The target is a response regulator from Bacteroidota, one of a family of bacterial signalling proteins that are typically switched by phosphorylation of an aspartate. The chain modelled here, which may be a single domain of the protein, is: MLKVLIVDDDNDLLEMVSLILQTHGMEVLSLNDHTDFFTALSNYKPDLVVLDIYLNDADGRELCRQLKKTEEFSGTPVLLYSAGHISPSSIEDCQANDFLQKPFNISVLLNRIHQQVPQPG

The site is centred on the target's helix from N11 to H24, with the neighbouring strand L29 to L31 on one side and the stretch F104 to S107 on the other. It mixes greasy residues (L14, M16, L19, I20) with acidic ones (D10, D12, E15). Every structure, contact and ranking on this page is a model's prediction, and none of it has been tested at the bench.

The binder is a nanobody, numbered sequentially along the chain rather than by an antibody scheme. The starting design was: QVQLVESGGGLVQAGGSLRLSCAASGSNFSTLIMGWYRQAPGKQREVVATSSRSGYTMYADSVKGRFTISRDNDKNTVDLQMNNLKPEDTADYYCRADLFRRGRPIPGYWGQGTQVTVSS

Computed backbone of the complex, before any changes:
């Protein structure tokens, strides 16, 4: 069962996305701020991270950069998303694996998550 | 324990409308995330529409603009108004309630379903 960590300060979006992923056979942990992000990575050990760029006192791109520089977590795919205009170079600079513009279709989110999951062979 | 009872299904002509209703009991309704799902013969169950505890809604792309989910915390109901129905909307429709605790969805509760058939 895929384990997904979602971080977004929008509680409504967290609830809806978490429910959708769960009904599609995934285990989900959600955080509504960045405070426990690295603790959650260590304890939950997610297969993939879905991470909002604009968090209250943090930038998801910086969190992604820190995650990718940490040997324990650097292999974990990170899918960033945002409602704002985000330059492609800033996504590349933080080494995120993919980016989704809000609003997004349920089917697009599911497809992008499955594209990041390592397949046997 | 939550119990969900769906109603309002039936046979309708393409282009017509139906209103489904789901009555919930056994828990504080305002703490539930409510949704409508459907399953066509030979297909996997799919999300149709959801309502967060605060009333934020999301829709499947195939029904957006045609279906409207609404909740009534006083009556403990969640309804699905289905307009401009198409034959591909034919399915069993299920109400679902979920809890959300400590950043996690808790396994949900399903209703028994109500059949919607849209004839061309």
């Amino acid at each position: 069962m895929l384990k997904v960590l979602i971080v977004d300060d929008d509680n409504d979006l967290l609830e809806m996305v978490s429910l959708i992923l769960q009904t599609h056979g995934m285990e989900v942990l959600s955080l509504n701020d960045h405070t426990d992000f690295f603790t959650a990575l260590s304890n939950y050990k997610p297969d993939l991270v879905v991470l909002d760029i604009y968090l209250n006192d943090a930038d998801g791109r910086e969190l992604c950069r820190q995650l990718k520089k940490t040997e324990e977590f650097s292999g974990t795919p990170v899918l960033l998303y945002s409602a704002g205009h985000i330059s492609p170079s800033s996504i590349e600079d933080c080494q995120a694996n993919d980016f989704l513009q809000k609003p997004f279709n349920i089917s697009v989110l599911l497809n992008r998550i499955h594209q990041q999951v390592p397949q046997p062979g | 324990q939550v119990q969900l009872v769906e109603s309002g299904g039936g046979l309708v002509q393409a282009g017509g409308s139906l209103r489904l209703s789901c009555a919930a009991s056994g828990s504080n309704f305002s703490t539930l995330i409510m949704g409508w799902y459907r399953q066509a013969p030979g297909k996997q169950r799919e999300v149709v529409a959801t309502s967060s505890r605060s009333g934020y809604t999301m829709y499947a792309d195939s029904v957006k603009g045609r279906f409207t989910i609404s909740r009534d915390n006083d009556k403990n109901t969640v309804d699905l108004q289905m307009n401009n129905l198409k034959p591909e909307d034919t399915a069993d429709y299920y109400c679902r309630a979920d809890l959300f605790r400590r950043g996690r969805p808790i396994p949900g509760y399903w209703g028994q379903g109500t059949q919607v058939t849209v004839s061309s």

In the starting model, I33 in CDR1 lay against the target's E15. In CDR2, S52 and S54 hydrogen-bonded to D12, R53 formed a salt bridge with E15, and Y56 and M58 covered M16. In CDR3, F100 rested on E15 and S18, G103 paired backbone to backbone with S30, and R104 formed a salt bridge with E27. Each trial below was built on the incumbent, the best design up to that point.

Trial 1 made the edit P105L in CDR3. It ranked higher than the starting design, so L105 was carried forward. P105 had rested on the target's S18 and Q22, with a backbone hydrogen bond to Q22. L105 kept that bond and the contact with Q22, but exchanged S18 for L19. The likely reason is that a greasy leucine suits a greasy neighbour such as L19. The gain was not free: D61 lost its hydrogen bond to N105, and D98 lost its contact with L19.

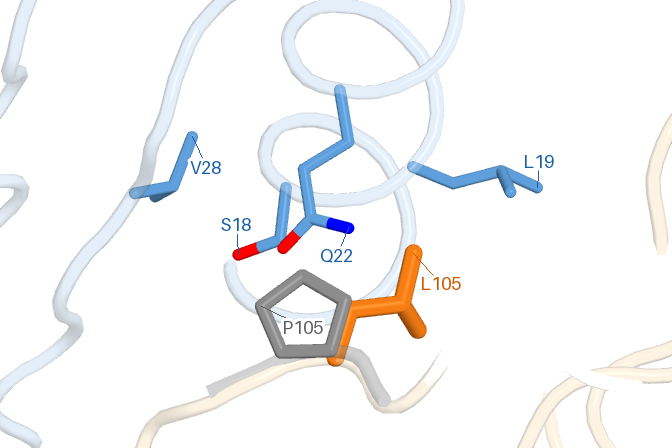
Close-up of P105L, with the old side chain in gray, the new one in orange and the target's S18, L19, Q22 and V28 in blue. The close-ups each come from a single predicted structure, whose polar contacts are dashed; the discussion ignores those that don't recur across predictions.

Trial 2 tested G103L, also in CDR3. The variant ranked lower, and the incumbent stayed. G103 has no side chain and had met the target through its backbone, paired with S30. L103 instead spread over S30, L31 and N32. Meanwhile its neighbour R104 lost both its salt bridge with E27 and its contact with L29. Losing that pairing of opposite charges may have cost more than the new leucine contacts returned.

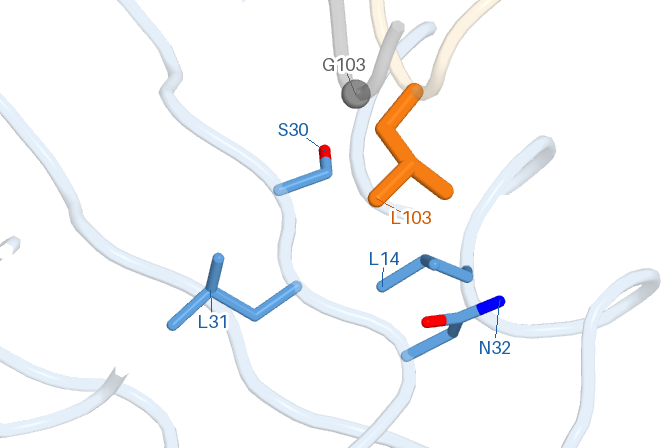
Close-up of G103L beside the target's L14, S30, L31 and N32.

Trial 3 turned to CDR2 with S54K. This ranked far lower than the incumbent, which was kept. S54 had hydrogen-bonded to D12; for K54 the model gave no pose reliable enough to read contacts from. A positive lysine near a negative aspartate looks reasonable on paper, so the contacts do not explain the size of the drop.

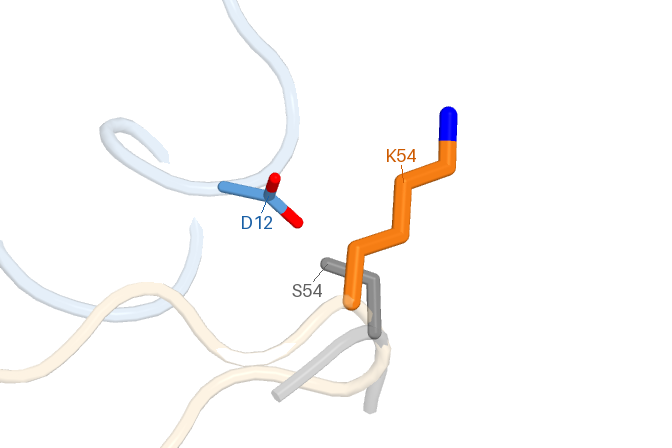
Close-up of S54K near the target's D12.

Trial 4 combined S54K with G103L. The pair ranked far lower, leaving the incumbent in place. At stake were the hydrogen bond from S54 to D12 and the backbone pairing of G103 with S30. The variant's pose was too uncertain to show what replaced them. Each edit had already ranked lower alone, and joining them brought no rescue.

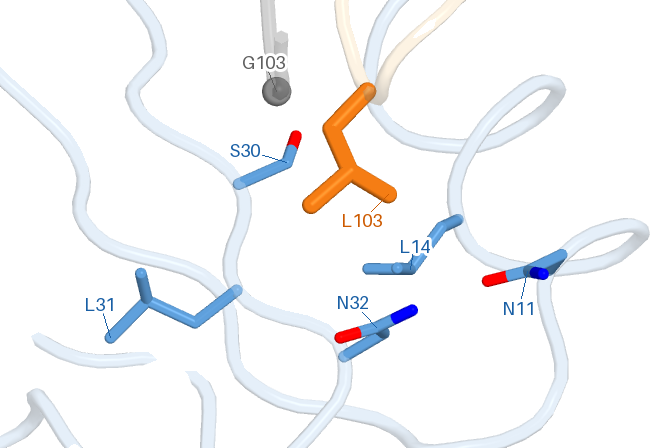
Close-up of G103L from the paired variant, with the target's N11, L14, S30, L31 and N32.

Trial 5 made three edits in CDR3: G103L, R104I and G108D. Together they ranked far lower, and none was kept. R104 had held a salt bridge with E27 and lain against L29, while G108 had no steady contact with the target. Isoleucine carries no charge to offer E27, which may be part of the problem. With three edits at once and no trustworthy pose, the blame cannot be divided.

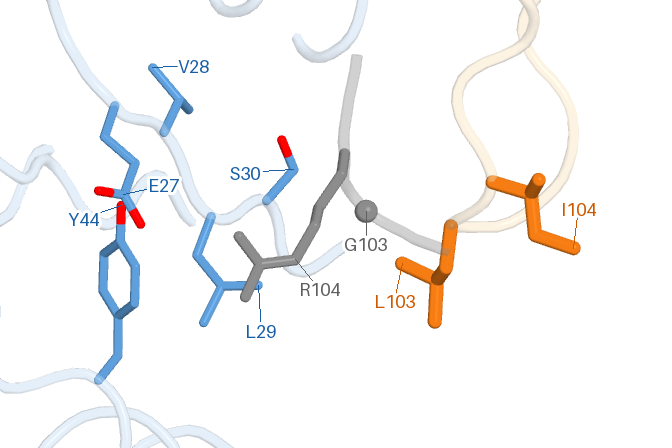
Close-up of G103L and R104I, with the target's E27, V28, L29, S30 and Y44.

Trial 6 spread its edits across all three loops: I33M in CDR1, S52Y in CDR2 and D98L in CDR3. The result ranked far lower than the incumbent. I33 had rested on E15, S52 had hydrogen-bonded to D12 while touching M16, and D98 had only grazed L19. Tyrosine is much larger than serine, so crowding at position 52 is one possibility. The model settled on no dependable pose, and the three edits were not separated.

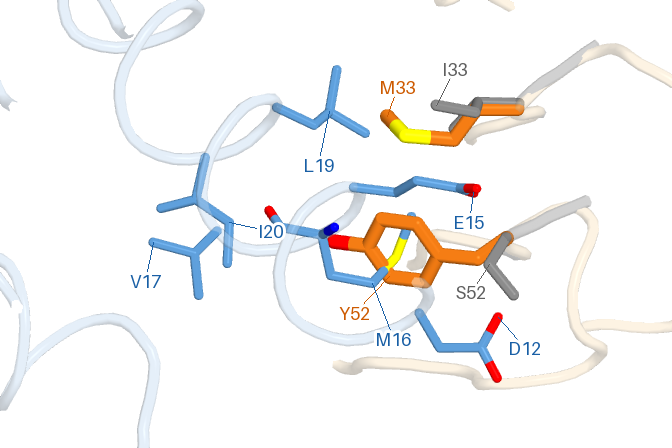
Close-up of I33M and S52Y, with the variant laid onto the earlier design's pose, near the target's D12, E15, M16, V17, L19 and I20.

Trial 7 took R104Y alone. It ranked lower, and R104 stayed in the incumbent. Here the pose could be read: Y104 still lay against L29, but the salt bridge with E27 was gone. F100 picked up a contact with S30, evidently too little to compensate. The simplest reading is that the positive charge opposite E27 was worth keeping in this design.

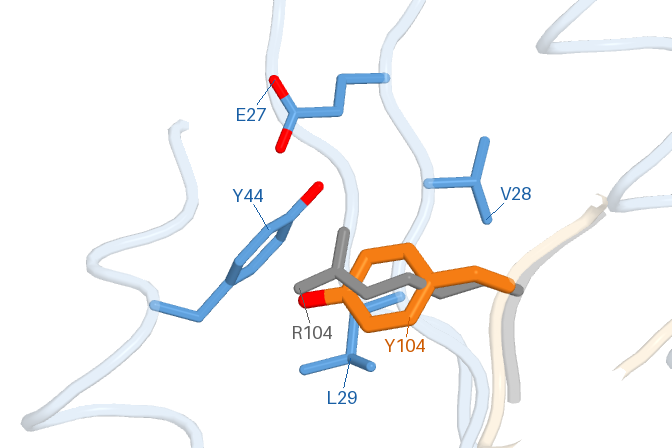
Close-up of R104Y beside the target's E27, V28, L29 and Y44.

Trial 8 edited three CDR3 positions, R102G, G103L and L105R. The set ranked far lower than the incumbent. R102 had made only slight contact with L29, whereas L105 had rested on L19 and Q22. Placing a charged arginine where a leucine had met L19 may have hurt, though the other two edits cloud the picture and the pose was not dependable.

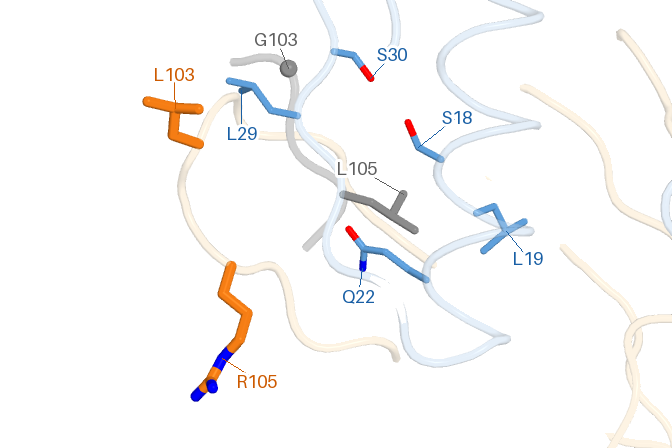
Close-up of G103L and L105R, with the variant laid onto the earlier design's pose, near the target's S18, L19, Q22, L29 and S30.

Trial 9 brought in S52G and Y56R from CDR2 along with R104Q from CDR3. It too ranked far lower, so all three were dropped. S52 had hydrogen-bonded to D12 and touched M16, Y56 had covered D12 and M16, and R104 had paired with E27. Glycine has no side chain to replace what serine did, and glutamine has no charge for E27. Either loss could have contributed, but no contacts could be read with confidence.

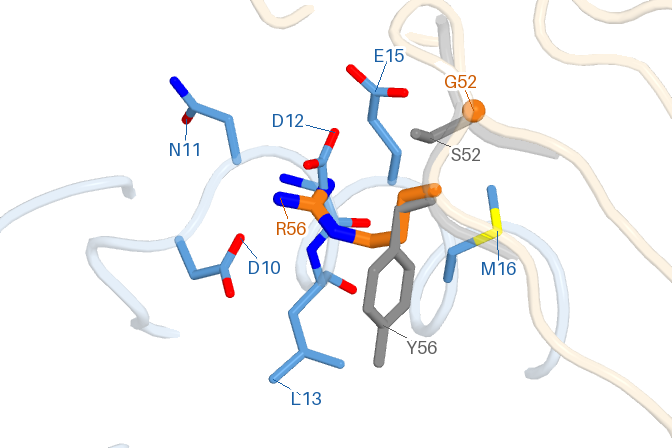
Close-up of S52G and Y56R, with the variant laid onto the earlier design's pose, near the target's D10, N11, D12, L13, E15 and M16.

Trial 10 was the single edit F100K in CDR3. The variant ranked far lower than the incumbent. F100 had lain against L14 and E15, and the model had no confident placement for K100. Lysine could in principle attract E15, but it gives up the aromatic ring. The drop suggests that this greasy surface mattered more than an added charge.

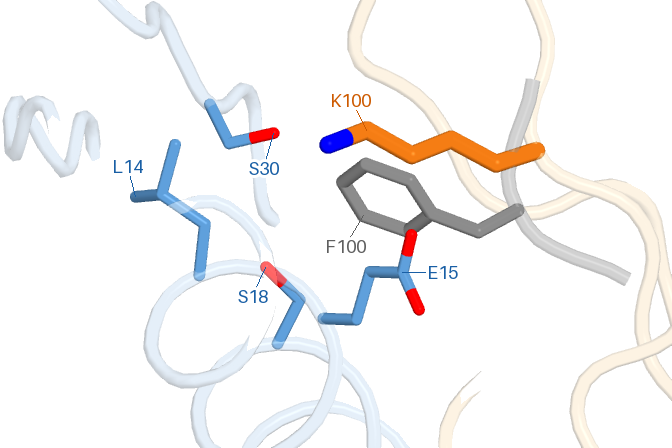
Close-up of F100K with the target's L14, E15, S18 and S30.

Trial 11 put aromatic side chains at three CDR3 positions: F100W, G103Y and L105F. Ranked against the incumbent, the variant came out far lower. The old residues had covered L14 and E15 (F100), paired with S30 (G103) and rested on L19 and Q22 (L105). All three replacements are bulkier, so crowding is a fair guess. Without a reliable pose, it remains a guess.

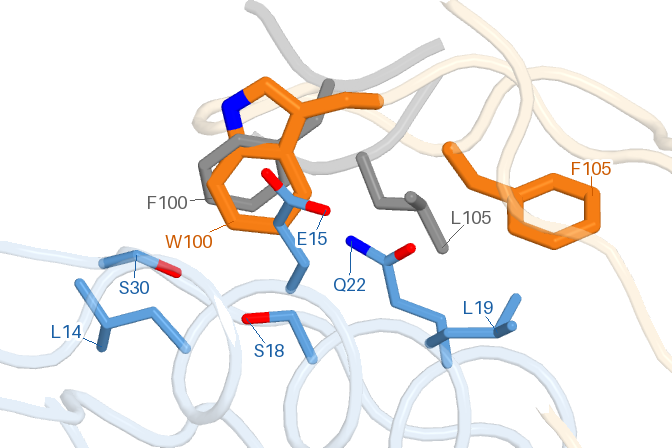
Close-up of F100W and L105F with the target's L14, E15, S18, L19, Q22 and S30.

Trial 12 returned to S54K and G103L, now joined by P107A in CDR3. This version ranked higher and became the incumbent, carrying K54, L103 and A107 forward with L105. K54 touched D12 and hydrogen-bonded to it through its backbone. L103 reached N11, L14, E15, S30, L31 and N32, and its backbone hydrogen-bonded to E15. Leucine's greasy side chain probably helps it cover L14 and L31. P107 had scarcely touched Q22, and A107 had no steady contact. Yet P107A was the only difference from trial 4, so it mattered in this combination for a reason the contacts do not show.

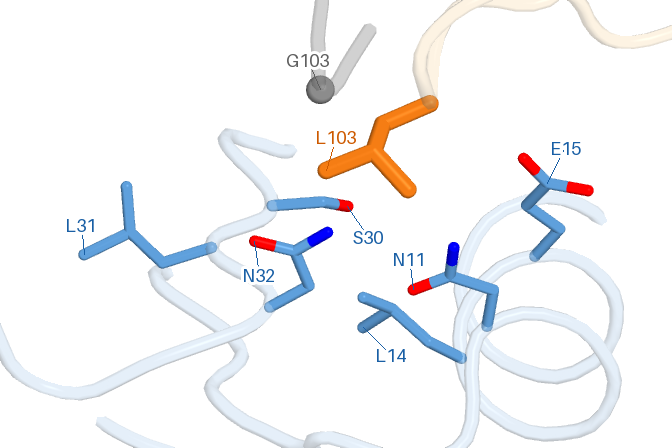
Close-up of G103L from the three-edit variant, with the target's N11, L14, E15, S30, L31 and N32.

Trial 13 reversed one of those edits, K54S. The variant ranked far lower, and K54 was retained. S54 regained a hydrogen bond to D12, but the lysine's contact and backbone bond there disappeared, as did the backbone bond from L103 to E15. In this background, unlike in trial 3, lysine was clearly preferred. Its positive charge near D12 is a plausible reason.

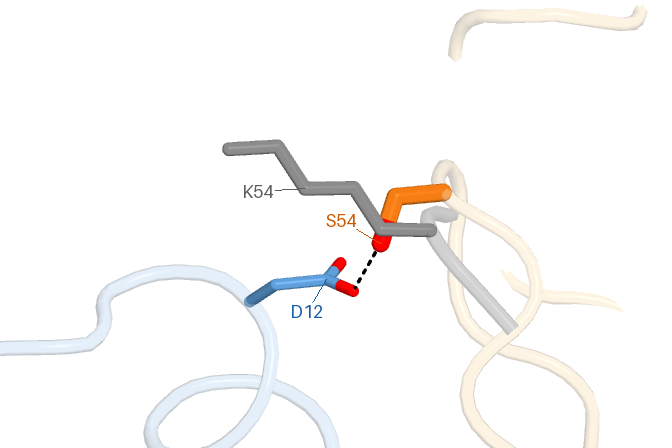
Close-up of K54S near the target's D12.

Trial 14 tried K54F at the same position. It ranked far lower than the incumbent. F54 still touched D12, and M58 gained a contact with I20. Against that, the neighbouring R53 lost its backbone hydrogen bond, its salt bridge and its packing contact, all with D12. An uncharged aromatic ring offers an acidic residue little, which agrees with the result for serine.

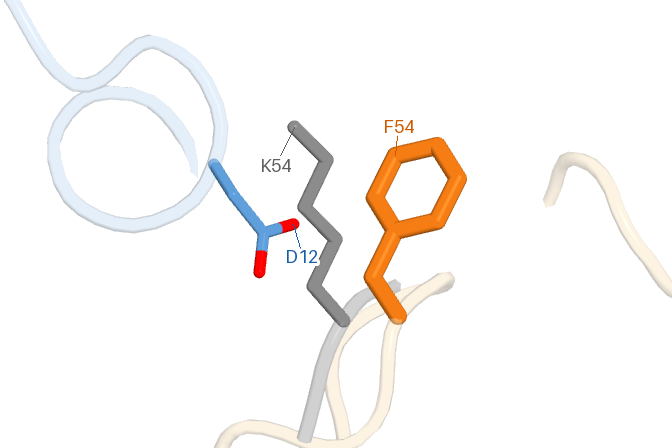
Close-up of K54F near the target's D12.

Trial 15 changed S52N and T57G in CDR2 and L103T in CDR3. The combination ranked far lower and was set aside. L103 had been the broadest contact of the three, S52 had served D12 and M16, and T57 had only brushed M16. Threonine is smaller and more polar than leucine, so it probably covers the greasy part of the site less well. The edits were not tested singly, and the pose was not reliable.

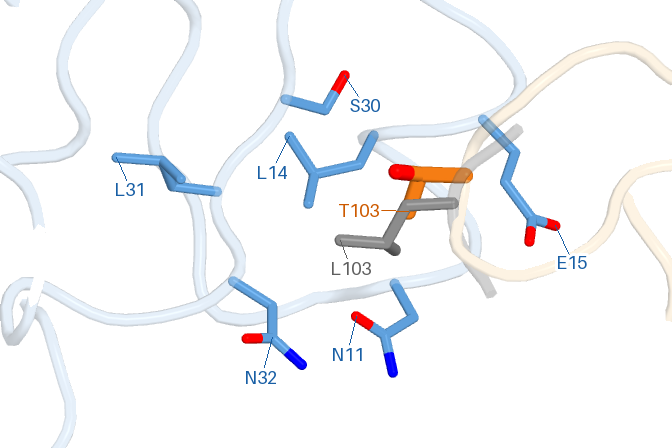
Close-up of L103T with the target's N11, L14, E15, S30, L31 and N32.

Trial 16 paired L32Y in CDR1 with I106V in CDR3. The pair ranked higher, so Y32 and V106 joined the incumbent. Neither position had a steady contact with the target before or after. Elsewhere, L105 gained a contact with L19, while R53 lost its packing on D12 and L103 its backbone bond to E15. These contacts do not account for the gain, and nothing shows which edit was responsible.

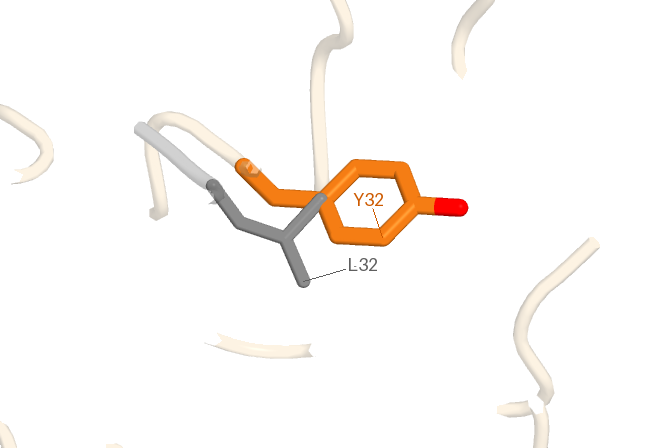
Close-up of L32Y, with no target residue close enough to be drawn.

Trial 17 made S51T and K54G in CDR2 together with F100L in CDR3. It ranked far lower than the incumbent. L100 kept E15 and L19 but lost S18, and G54 barely reached D12. S52 lost its hydrogen bond to D12 and its contact with M16, and R53 lost its backbone bond to D12. Two new backbone bonds to Q22, from L103 and L105, did not make up the difference. Removing the lysine side chain may have weakened the hold on D12, though the three edits came together.

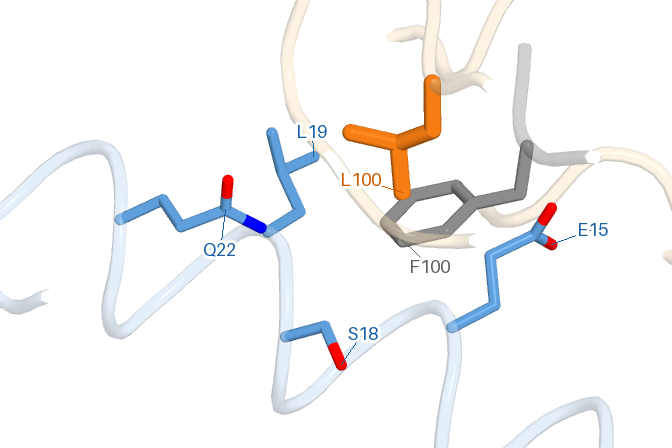
Close-up of F100L with the target's E15, S18, L19 and Q22.

Trial 18 edited Y56V in CDR2 with F100Y and L103V in CDR3. The outcome was again far lower. Y56 had hydrogen-bonded to D10 and covered D10, D12, L13 and M16; V56 kept only M16. Y100 gained side-chain hydrogen bonds to Q22 and to the backbone of L19, but V103 no longer reached L31 or N32, and L105 lost L19. Valine has neither tyrosine's ring nor its hydroxyl, which fits the loss at position 56, though the share of each edit is unknown.

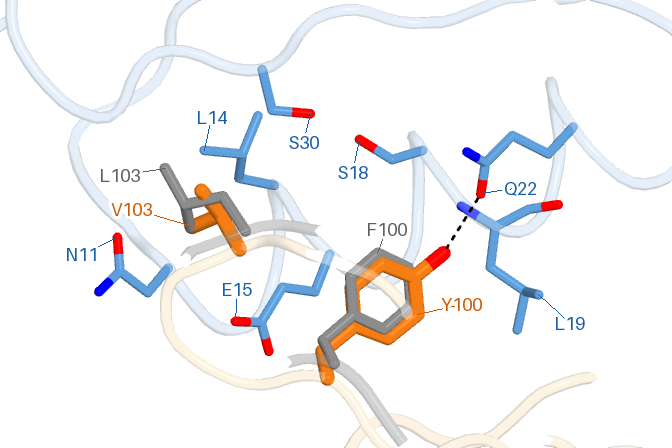
Close-up of F100Y and L103V with the target's N11, L14, E15, S18, L19, Q22 and S30.

The overall best was therefore the incumbent from trial 16, which ranked far higher than the starting design. It carries L32Y, S54K, G103L, P105L, I106V and P107A: QVQLVESGGGLVQAGGSLRLSCAASGSNFSTYIMGWYRQAPGKQREVVATSSRKGYTMYADSVKGRFTISRDNDKNTVDLQMNNLKPEDTADYYCRADLFRRLRLVAGYWGQGTQVTVSS

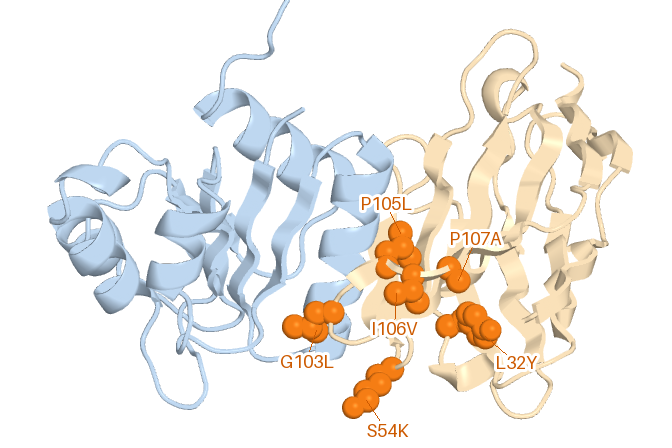
The whole final complex, with the target in pale blue, the binder in pale orange and the side chains that differ from the start as orange spheres.

The predictions favor a binder that meets this target in two ways: polar and positive groups at the acidic end of the helix, and greasy side chains along the rest. In CDR2, R53 pairs with D12 and E15 in the final model. K54 suits D12, but only in the company of L103 and A107; alone on an earlier incumbent it ranked far lower. S52 and Y56 are best left as they are, since every set that changed them ranked far lower, though neither was tested alone.

In CDR3, position 100 favors phenylalanine. Lysine failed there alone, while tryptophan, leucine and tyrosine failed only in company. Position 105 favors leucine over proline, and arginine or phenylalanine there appeared only in losing sets. Position 103 favors leucine once K54 and A107 are present, with threonine and valine doubtful. R104 helped the earlier incumbent through E27, but the final interface shows no contact from it. M58, which touches M16, I20 and the F104 to I106 stretch, was never edited, so its importance is only inferred.

The main things to avoid are a charge in place of F100, and a small or uncharged residue in place of K54 in the final background. Two cautions also follow. An edit that ranks lower alone can belong to a better combination, and positions that never touch the target, such as 32, 106 and 107, can still shift the prediction.